The target was a GNAT family N-acetyltransferase.

Target sequence: MEWIFKSFDELTNEELYAVLKLRFEVFVIEQECLEIDPDDKDQKCMHLILEDDGKIIGCARILPPNLSYDEPSIGRIVLDKTYRGKGLGREIVQKCIDFIHNIMKIQKIRISGQAYLLDFYKSFGFVVTKGPYFEDKIPHYQMLLS

Starting minibinder: MTREEAEDKAYEIFNEIRMNLKPVKDAYADADEDEGADAYLKTFDEGEAKLLADLEASGAEDYDEIVALVRSRFRRFKKQARSDFEFYKP

Computed backbone of the complex, before any changes:
């Protein structure tokens, strides 16, 4: 498996297509979330890509400071269905945290997470700063890693 | 029961059951993965059945439309729930 970080402008057409296809397959087809997933933030993000034998099987995005929050953020975390249950989702989050800390040299990371994932994010050291608040009838918490 | 009330109750059930994801995974940590997933999904079927029964008892005027809405929401919820169960390693 190969872990790759690329800015939006560094993505090839094939990589961008594959990332958006994977997000569509998970969010729209599998989860039936009928909202526009590309939100014009992708162009300003660093993208994490997980490849296996040349196939993109996982991705996430790192939002820079002052895009969604004063702090950098992490979002759009997806895995190919056949690669789940192997701890890769946890690795994706950890790789994004390490990039923000070690490459961007920023300590604080802010996220918005669904309430049912609270313990998952707390396990990385995130603490609740705001919430609960509801988005599409789903409770969320804003959390900060310091 | 109105259409909006039924949708709100469906989400209340969904959100409540999802808080049990970790306890169910912990309870089935040594079991076959499908056994744990099936146990988790069964709670959604039970919640759906209860909501549909409450809807019928309420005498809703748009009964057939609201039944279709509730079933559609729980189909979506169960897809999400299966994905969540498979995503999180105990």
């Amino acid at each position: 498996m190969e872990w790759i970080f690329k800015s939006f402008d560094e993505l090839t057409n094939e990589e961008l297509y594959a990332v958006l296809k994977l997000r569509f397959e998970v969010f729209v087809i599998e989860q039936e979330c009928l909202e526009i997933d590309p939100d014009d933030k992708d162009q300003k993000c660093m993208h994490l890509i997980l490849e296996d034998d040349g196939k993109i099987i996982g991705c996430a995005r790192i939002l820079p400071p002052n895009l969604s929050y004063d702090e950098p953020s992490i979002g759009r975390i997806v895995l190919d269905k056949t690669y789940r249950g192997k701890g890769l989702g946890r690795e994706i989050v950890q790789k994004c945290i390490d990039f923000i800390h070690n490459i961007m040299k920023i300590q604080k990371i802010r996220i918005s997470g669904q309430a049912y994932l609270l313990d998952f994010y707390k396990s990385f050291g995130f603490v609740v700063t705001k919430g609960p608040y509801f988005e599409d009838k789903i409770p969320h918490y804003q959390m900060l890693l310091s | 029961m109105t259409r909006e009330e039924a949708e709100d109750k469906a989400y209340e059930i969904f959100n409540e059951i999802r808080m049990n994801l970790k306890p169910v995974k912990d309870a089935y940590a040594d079991a076959d993965e499908d056994e744990g997933a099936d146990a988790y999904l069964k709670t959604f079927d039970e919640g759906e059945a209860k909501l549909l029964a409450d809807l019928e008892a309420s005498g809703a005027e748009d009964y057939d439309e609201i039944v279709a809405l509730v079933r559609s929401r729980f189909r979506r919820f169960k897809k999400q729930a299966r994905s969540d169960f498979e995503f999180y390693k105990p």

None of these binders was made or assayed, so every structure and binding effect described here is a prediction.

## Mutant 1: E33L

E33L left predicted affinity essentially unchanged. Neither glutamate nor leucine at this position in the binder's second helix made lasting contact with the target, and the starting design remained the incumbent.

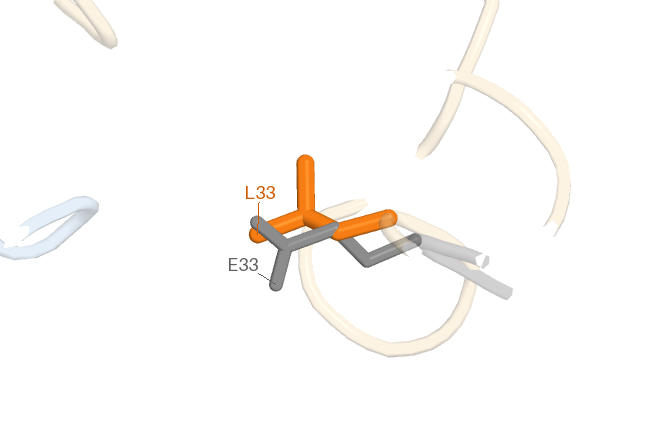
E33L, with the old side chain gray and the new one orange; target residues, blue in the close-ups, are too distant to appear here. Here and below, any dashes link polar atoms that lie close in one sampled model; a bond that most other predictions lack is treated as absent in the text.

## Mutant 2: Y11F, N15S, S83D, K89D

Together, Y11F, N15S, S83D and K89D were predicted to bind worse, and the mutant could not be placed reliably. In the incumbent, Y11 lay against target K137 and I138, N15 hydrogen-bonded to the K137 backbone, and K89 grazed the target's 85–87 loop. Binder S83 hydrogen-bonded to target E30, so aspartate there may have been repelled, although no mutation could be blamed individually.

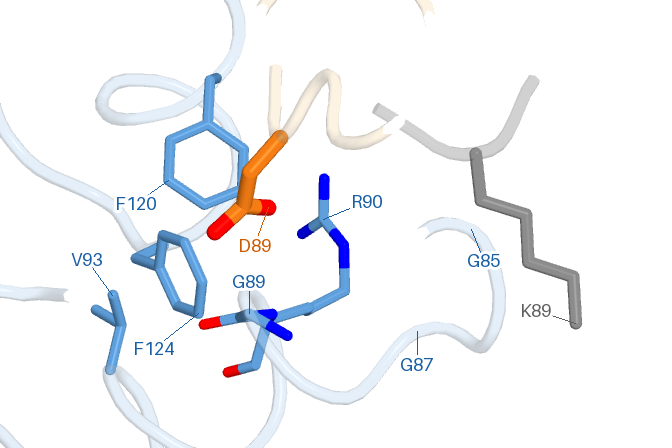
K89D, overlaid on the earlier pose, with target G85, G87, R90 and F120.

## Mutant 3: D8P

D8P underperformed in silico and yielded no trustworthy complex. In the binder's first helix, D8 had formed a salt bridge with target K137. Proline removes that charge and tends to disrupt helices, and either effect could explain the loss.

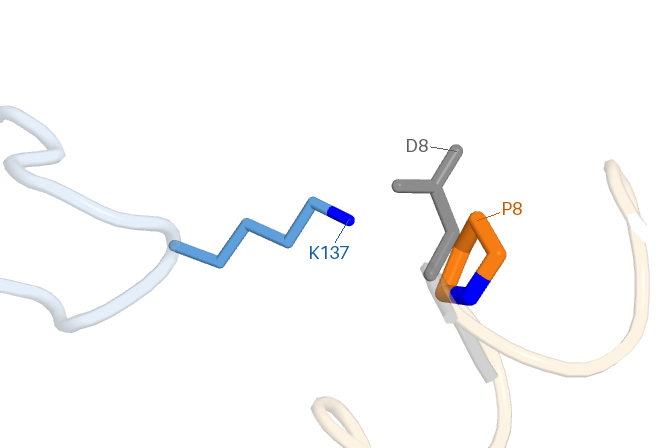
D8P beside target K137.

## Mutant 4: P90R

By the model, P90R was about as likely to bind as the incumbent. The binder's terminal residue found no consistent partner as either proline or arginine, and the mutation was not kept.

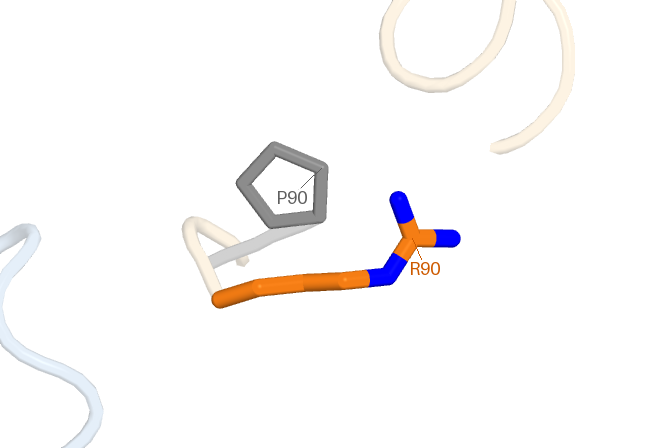
P90R, with the old binder overlaid on the new pose and no target residue nearby.

## Mutant 5: Y88H

Y88H made no appreciable difference to predicted binding and was set aside. Tyrosine, in the binder's third helix, had rested against target L117 and F120. The smaller histidine retained L117 but lost F120, apparently at little cost.

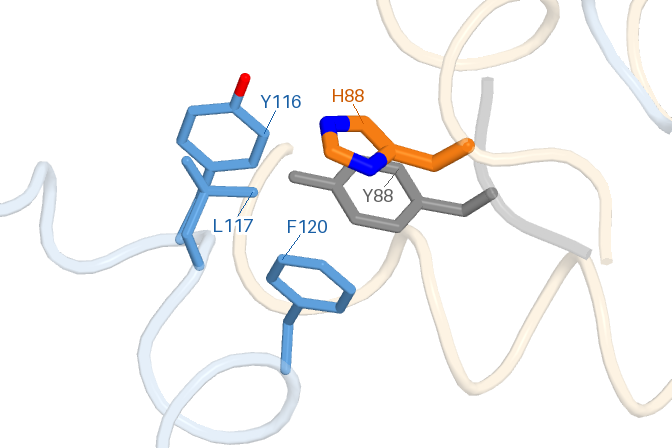
Y88H with target Y116, L117 and F120.

## Mutant 6: Y88W

Predicted affinity also held level with Y88W, leaving the incumbent in place. Tryptophan preserved the contacts with target L117 and F120, and both touched and hydrogen-bonded to target Y116. The site evidently had room for a larger ring without rewarding it.

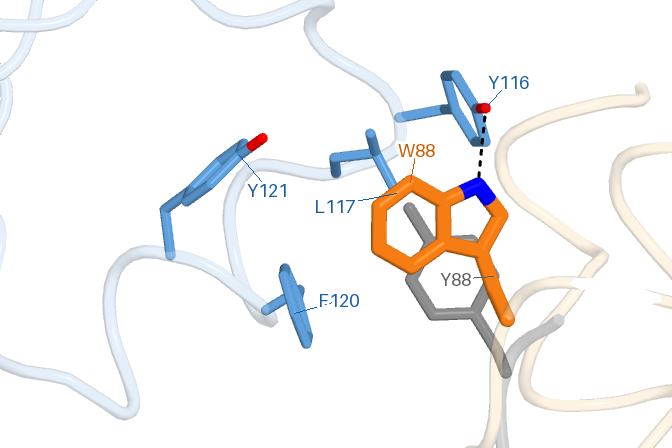
Y88W with target Y116, L117, F120 and Y121.

## Mutant 7: E7R, R18Y, Q80D, Y88R

The combination of E7R, R18Y, Q80D and Y88R was far less likely to bind, by the model, and its placement was uncertain. Binder E7 had touched target K137, R18 had hydrogen-bonded to target Q114 and Y116, and Q80 had leaned on target Q31. New arginines near K137 and the hydrophobic L117/F120 patch were plausible liabilities, as was losing R18, but their effects could not be separated.

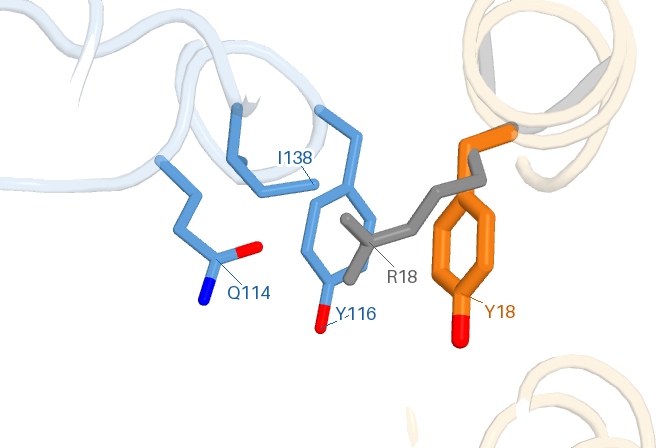
R18Y, overlaid on the earlier pose, with target Q114, Y116 and I138.

## Mutant 8: D32P, E33L, K89G, P90R

With D32P, E33L, K89G and P90R, predicted affinity increased, and this mutant became the incumbent. Binder L33 now met target G85, while P32 had no regular partner. In the binder's tail, G89 brushed target R90, and the new arginine skimmed target G85, G87 and R90. Binder Q80 lost its contact with target Q31.

E33L and P90R had each been neutral alone, so the gain presumably involved D32P, K89G or some interplay. Proline can stiffen a loop and glycine can free a tail, but neither mutation was isolated.

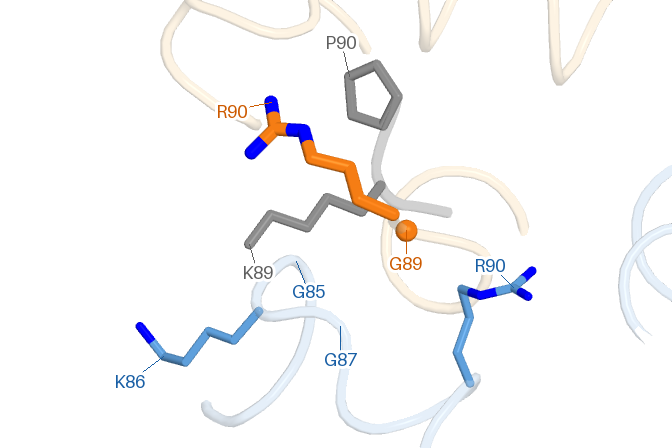
K89G and P90R with target G85, K86, G87 and R90.

## Mutant 9: Y88H

On the new incumbent, Y88H was predicted to bind about equally well and was not adopted. Histidine this time kept both target L117 and F120. Binder Q80 regained target Q31, while R18 lost its hydrogen bond to target Y116.

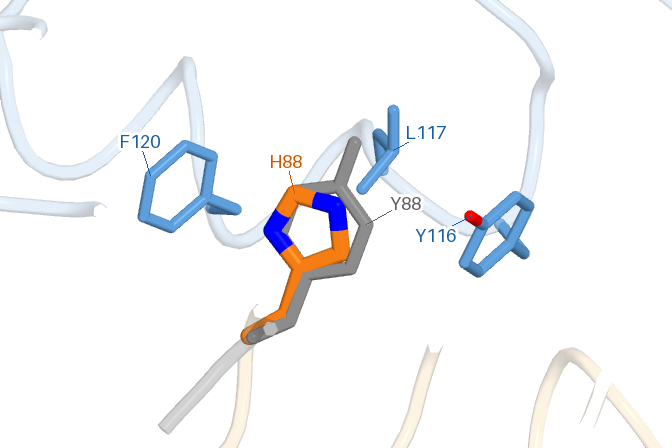
Y88H near target Y116, L117 and F120.

## Mutant 10: D84I

D84I matched the incumbent in silico without replacing it. Isoleucine stayed against target Y116 but could not reproduce aspartate's hydrogen bond. New contacts may have compensated: binder M19 reached target A115, K22 reached target D119, and Q80 hydrogen-bonded to the backbone of target Q31.

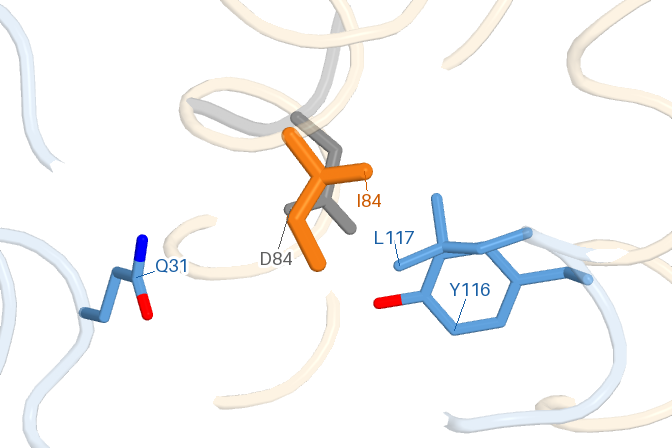
D84I with target Q31, Y116 and L117.

## Mutant 11: D38N

Predicted binding was little altered by D38N, which was dropped. Neither side chain at this second-helix position engaged the target, and a contact gained between binder R76 and target E32 brought no evident benefit.

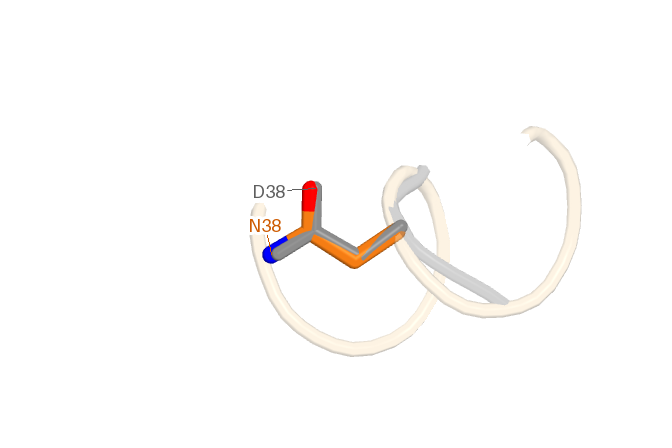
D38N, with no target residue close enough to draw.

## Mutant 12: K25L

K25L outperformed the incumbent in silico and took its place. Neither lysine nor leucine made sustained contact with the target, so the effect was probably indirect. Leucine favors helices and may have steadied the binder's first helix. Elsewhere, binder K22 met target D119, R76 met target E32, and Q80 hydrogen-bonded to the target Q31 backbone, though these contacts had also appeared in neutral mutants.

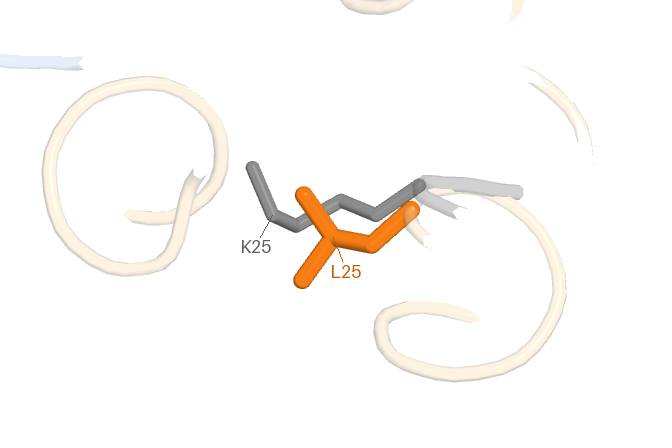
K25L, with no target residue within drawing range.

## Mutant 13: Y88H

Added after K25L, Y88H was predicted to bind better and was carried forward. Histidine kept target F120 but gave up L117, and binder R18 again lost its hydrogen bond to target Y116. These contacts did not explain the gain. The same mutation had twice been neutral, so its value seemed to depend on the surrounding sequence.

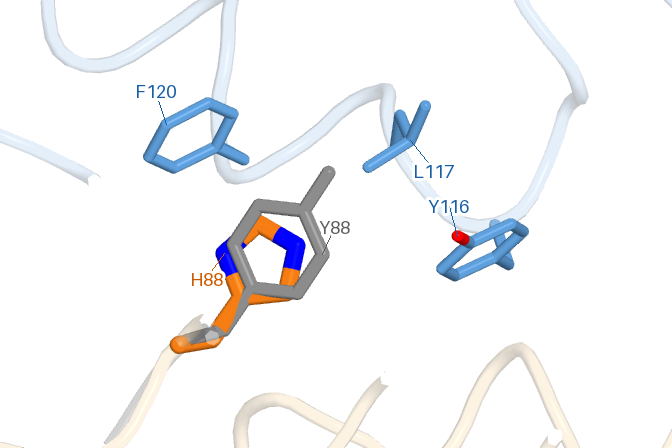
Y88H alongside target Y116, L117 and F120.

## Mutant 14: D8E, Y11R, H88F, G89S

Predicted affinity decreased sharply with D8E, Y11R, H88F and G89S. Binder E8 preserved the salt bridge to target K137, S89 kept a backbone hydrogen bond to target G87, and F88 touched target L117 as well as F120.

Y11R was the likeliest culprit, though it was not isolated: a ring lying against target K137 and I138 gave way to a positive charge beside that lysine. Binder N15 also lost target P139, and S83 lost its hydrogen bond to target E30, although R18 recovered its bond to target Y116.

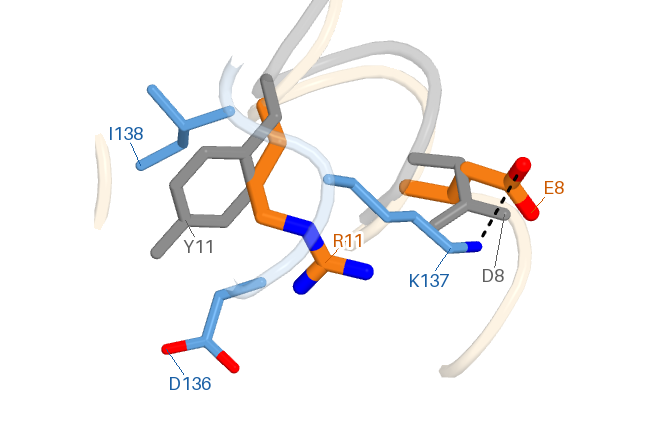
Y11R and D8E with target D136, K137 and I138.

## Mutant 15: R18F

R18F alone was predicted to bind far worse. Phenylalanine still lay against target Y116 but could not donate arginine's hydrogen bond to target Q114. Binder Q80 picked up a bond to Q114 without rescuing the mutant. This suggested that the site needed arginine's long, polar side chain, in keeping with the earlier mutant containing R18Y.

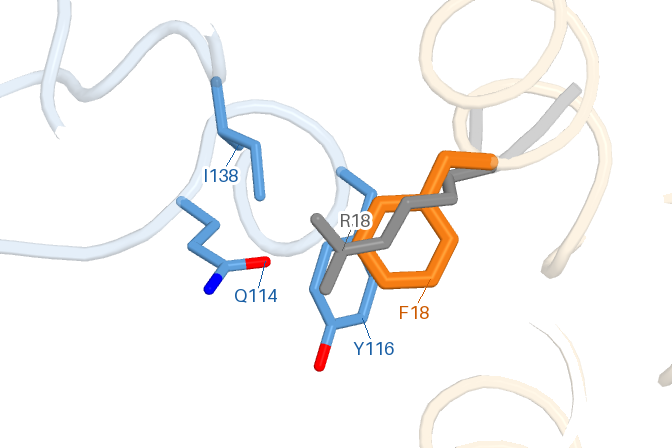
R18F with target Q114, Y116 and I138.

## Mutant 16: D8E, Y11Q, N15R, L21F

The mutant carrying D8E, Y11Q, N15R and L21F underperformed severely in silico, with no dependable binding arrangement. All the mutations fell on the binder's first helix, where D8, Y11 and N15 had held target K137–P139 and L21 had touched target Y116. Losing the tyrosine ring or crowding these surfaces with larger residues could have been responsible.

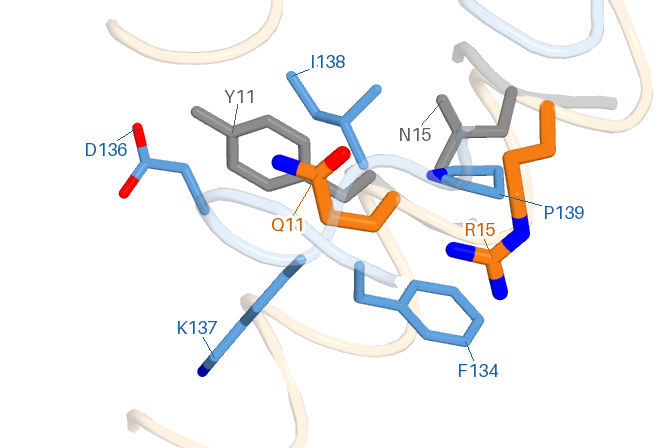
Y11Q and N15R with target F134, D136, K137, I138 and P139.

## Mutant 17: E86N

By the model, E86N was much less likely to bind. Glutamate, in the binder's third helix, had formed salt bridges with target K81 and R84. Neutral asparagine lost them, while still touching R84 and keeping the backbone hydrogen bond to target G85. The attraction apparently mattered more than any relief from repulsion by nearby target E30.

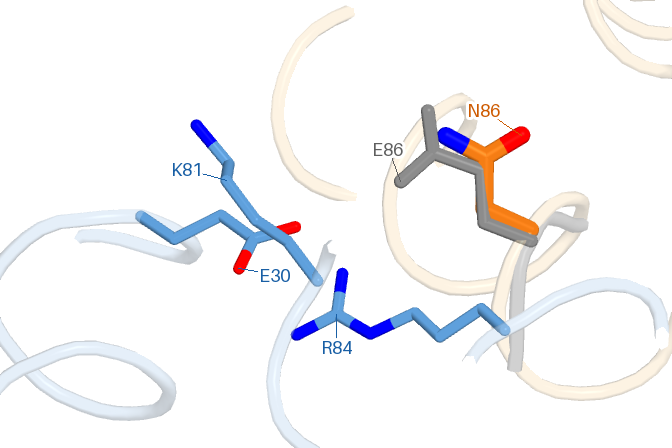
E86N with target E30, K81 and R84.

## Mutant 18: Q80N

Q80N decreased predicted affinity and was rejected. The binder's glutamine had only grazed target Q31, whereas the shorter asparagine sat against it and hydrogen-bonded to its backbone. The contacts did not account for the decrease, although asparagine's weaker preference for helices may have contributed.

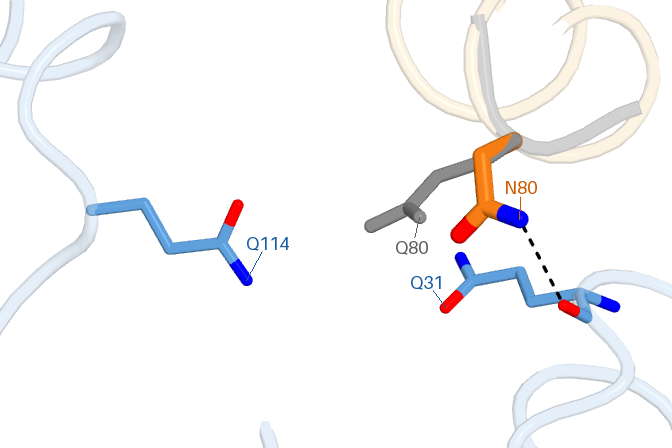
Q80N with target Q31 and Q114.

## What the target favored

The best design was mutant 13, which carried K25L, D32P, E33L, Y88H, K89G and P90R. It was predicted to bind far better than the start, with a confidently modelled interface.

Final sequence: MTREEAEDKAYEIFNEIRMNLKPVLDAYADAPLDEGADAYLKTFDEGEAKLLADLEASGAEDYDEIVALVRSRFRRFKKQARSDFEFHGR

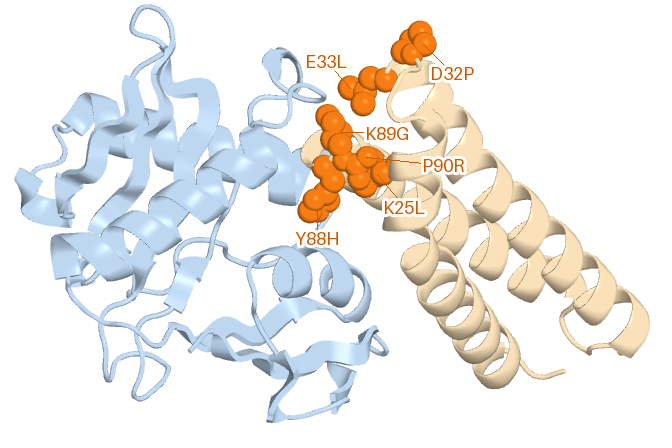
The final complex, with the target pale blue, the binder pale orange and side chains changed from the start as orange spheres.

The binder's first and third helices carried most of the interface. On the first, the predictions favored an acid at position 8 for target K137, tyrosine at 11 against K137 and I138, and arginine at 18 for target Q114 and Y116. N15 bonded to the K137 backbone, although it and Y11 were only ever changed alongside other residues.

On the third helix, the predictions favored glutamate at 86 for target K81 and R84, and glutamine over asparagine at 80. Binder K79 paired with target E32, S83 bonded to target E30 and Q31, and F87 covered target I77–L79. Position 84 tolerated aspartate or isoleucine, and 88 accepted several rings near target F120, with histidine preferred once L25 was present.

The gains came largely from the margins: L25, H88 and the joint loop and tail changes. The predictions argued against proline at 8, phenylalanine at 18 and asparagine at 86, and more tentatively against positive charge near target K137 or added negative charge beside target E30.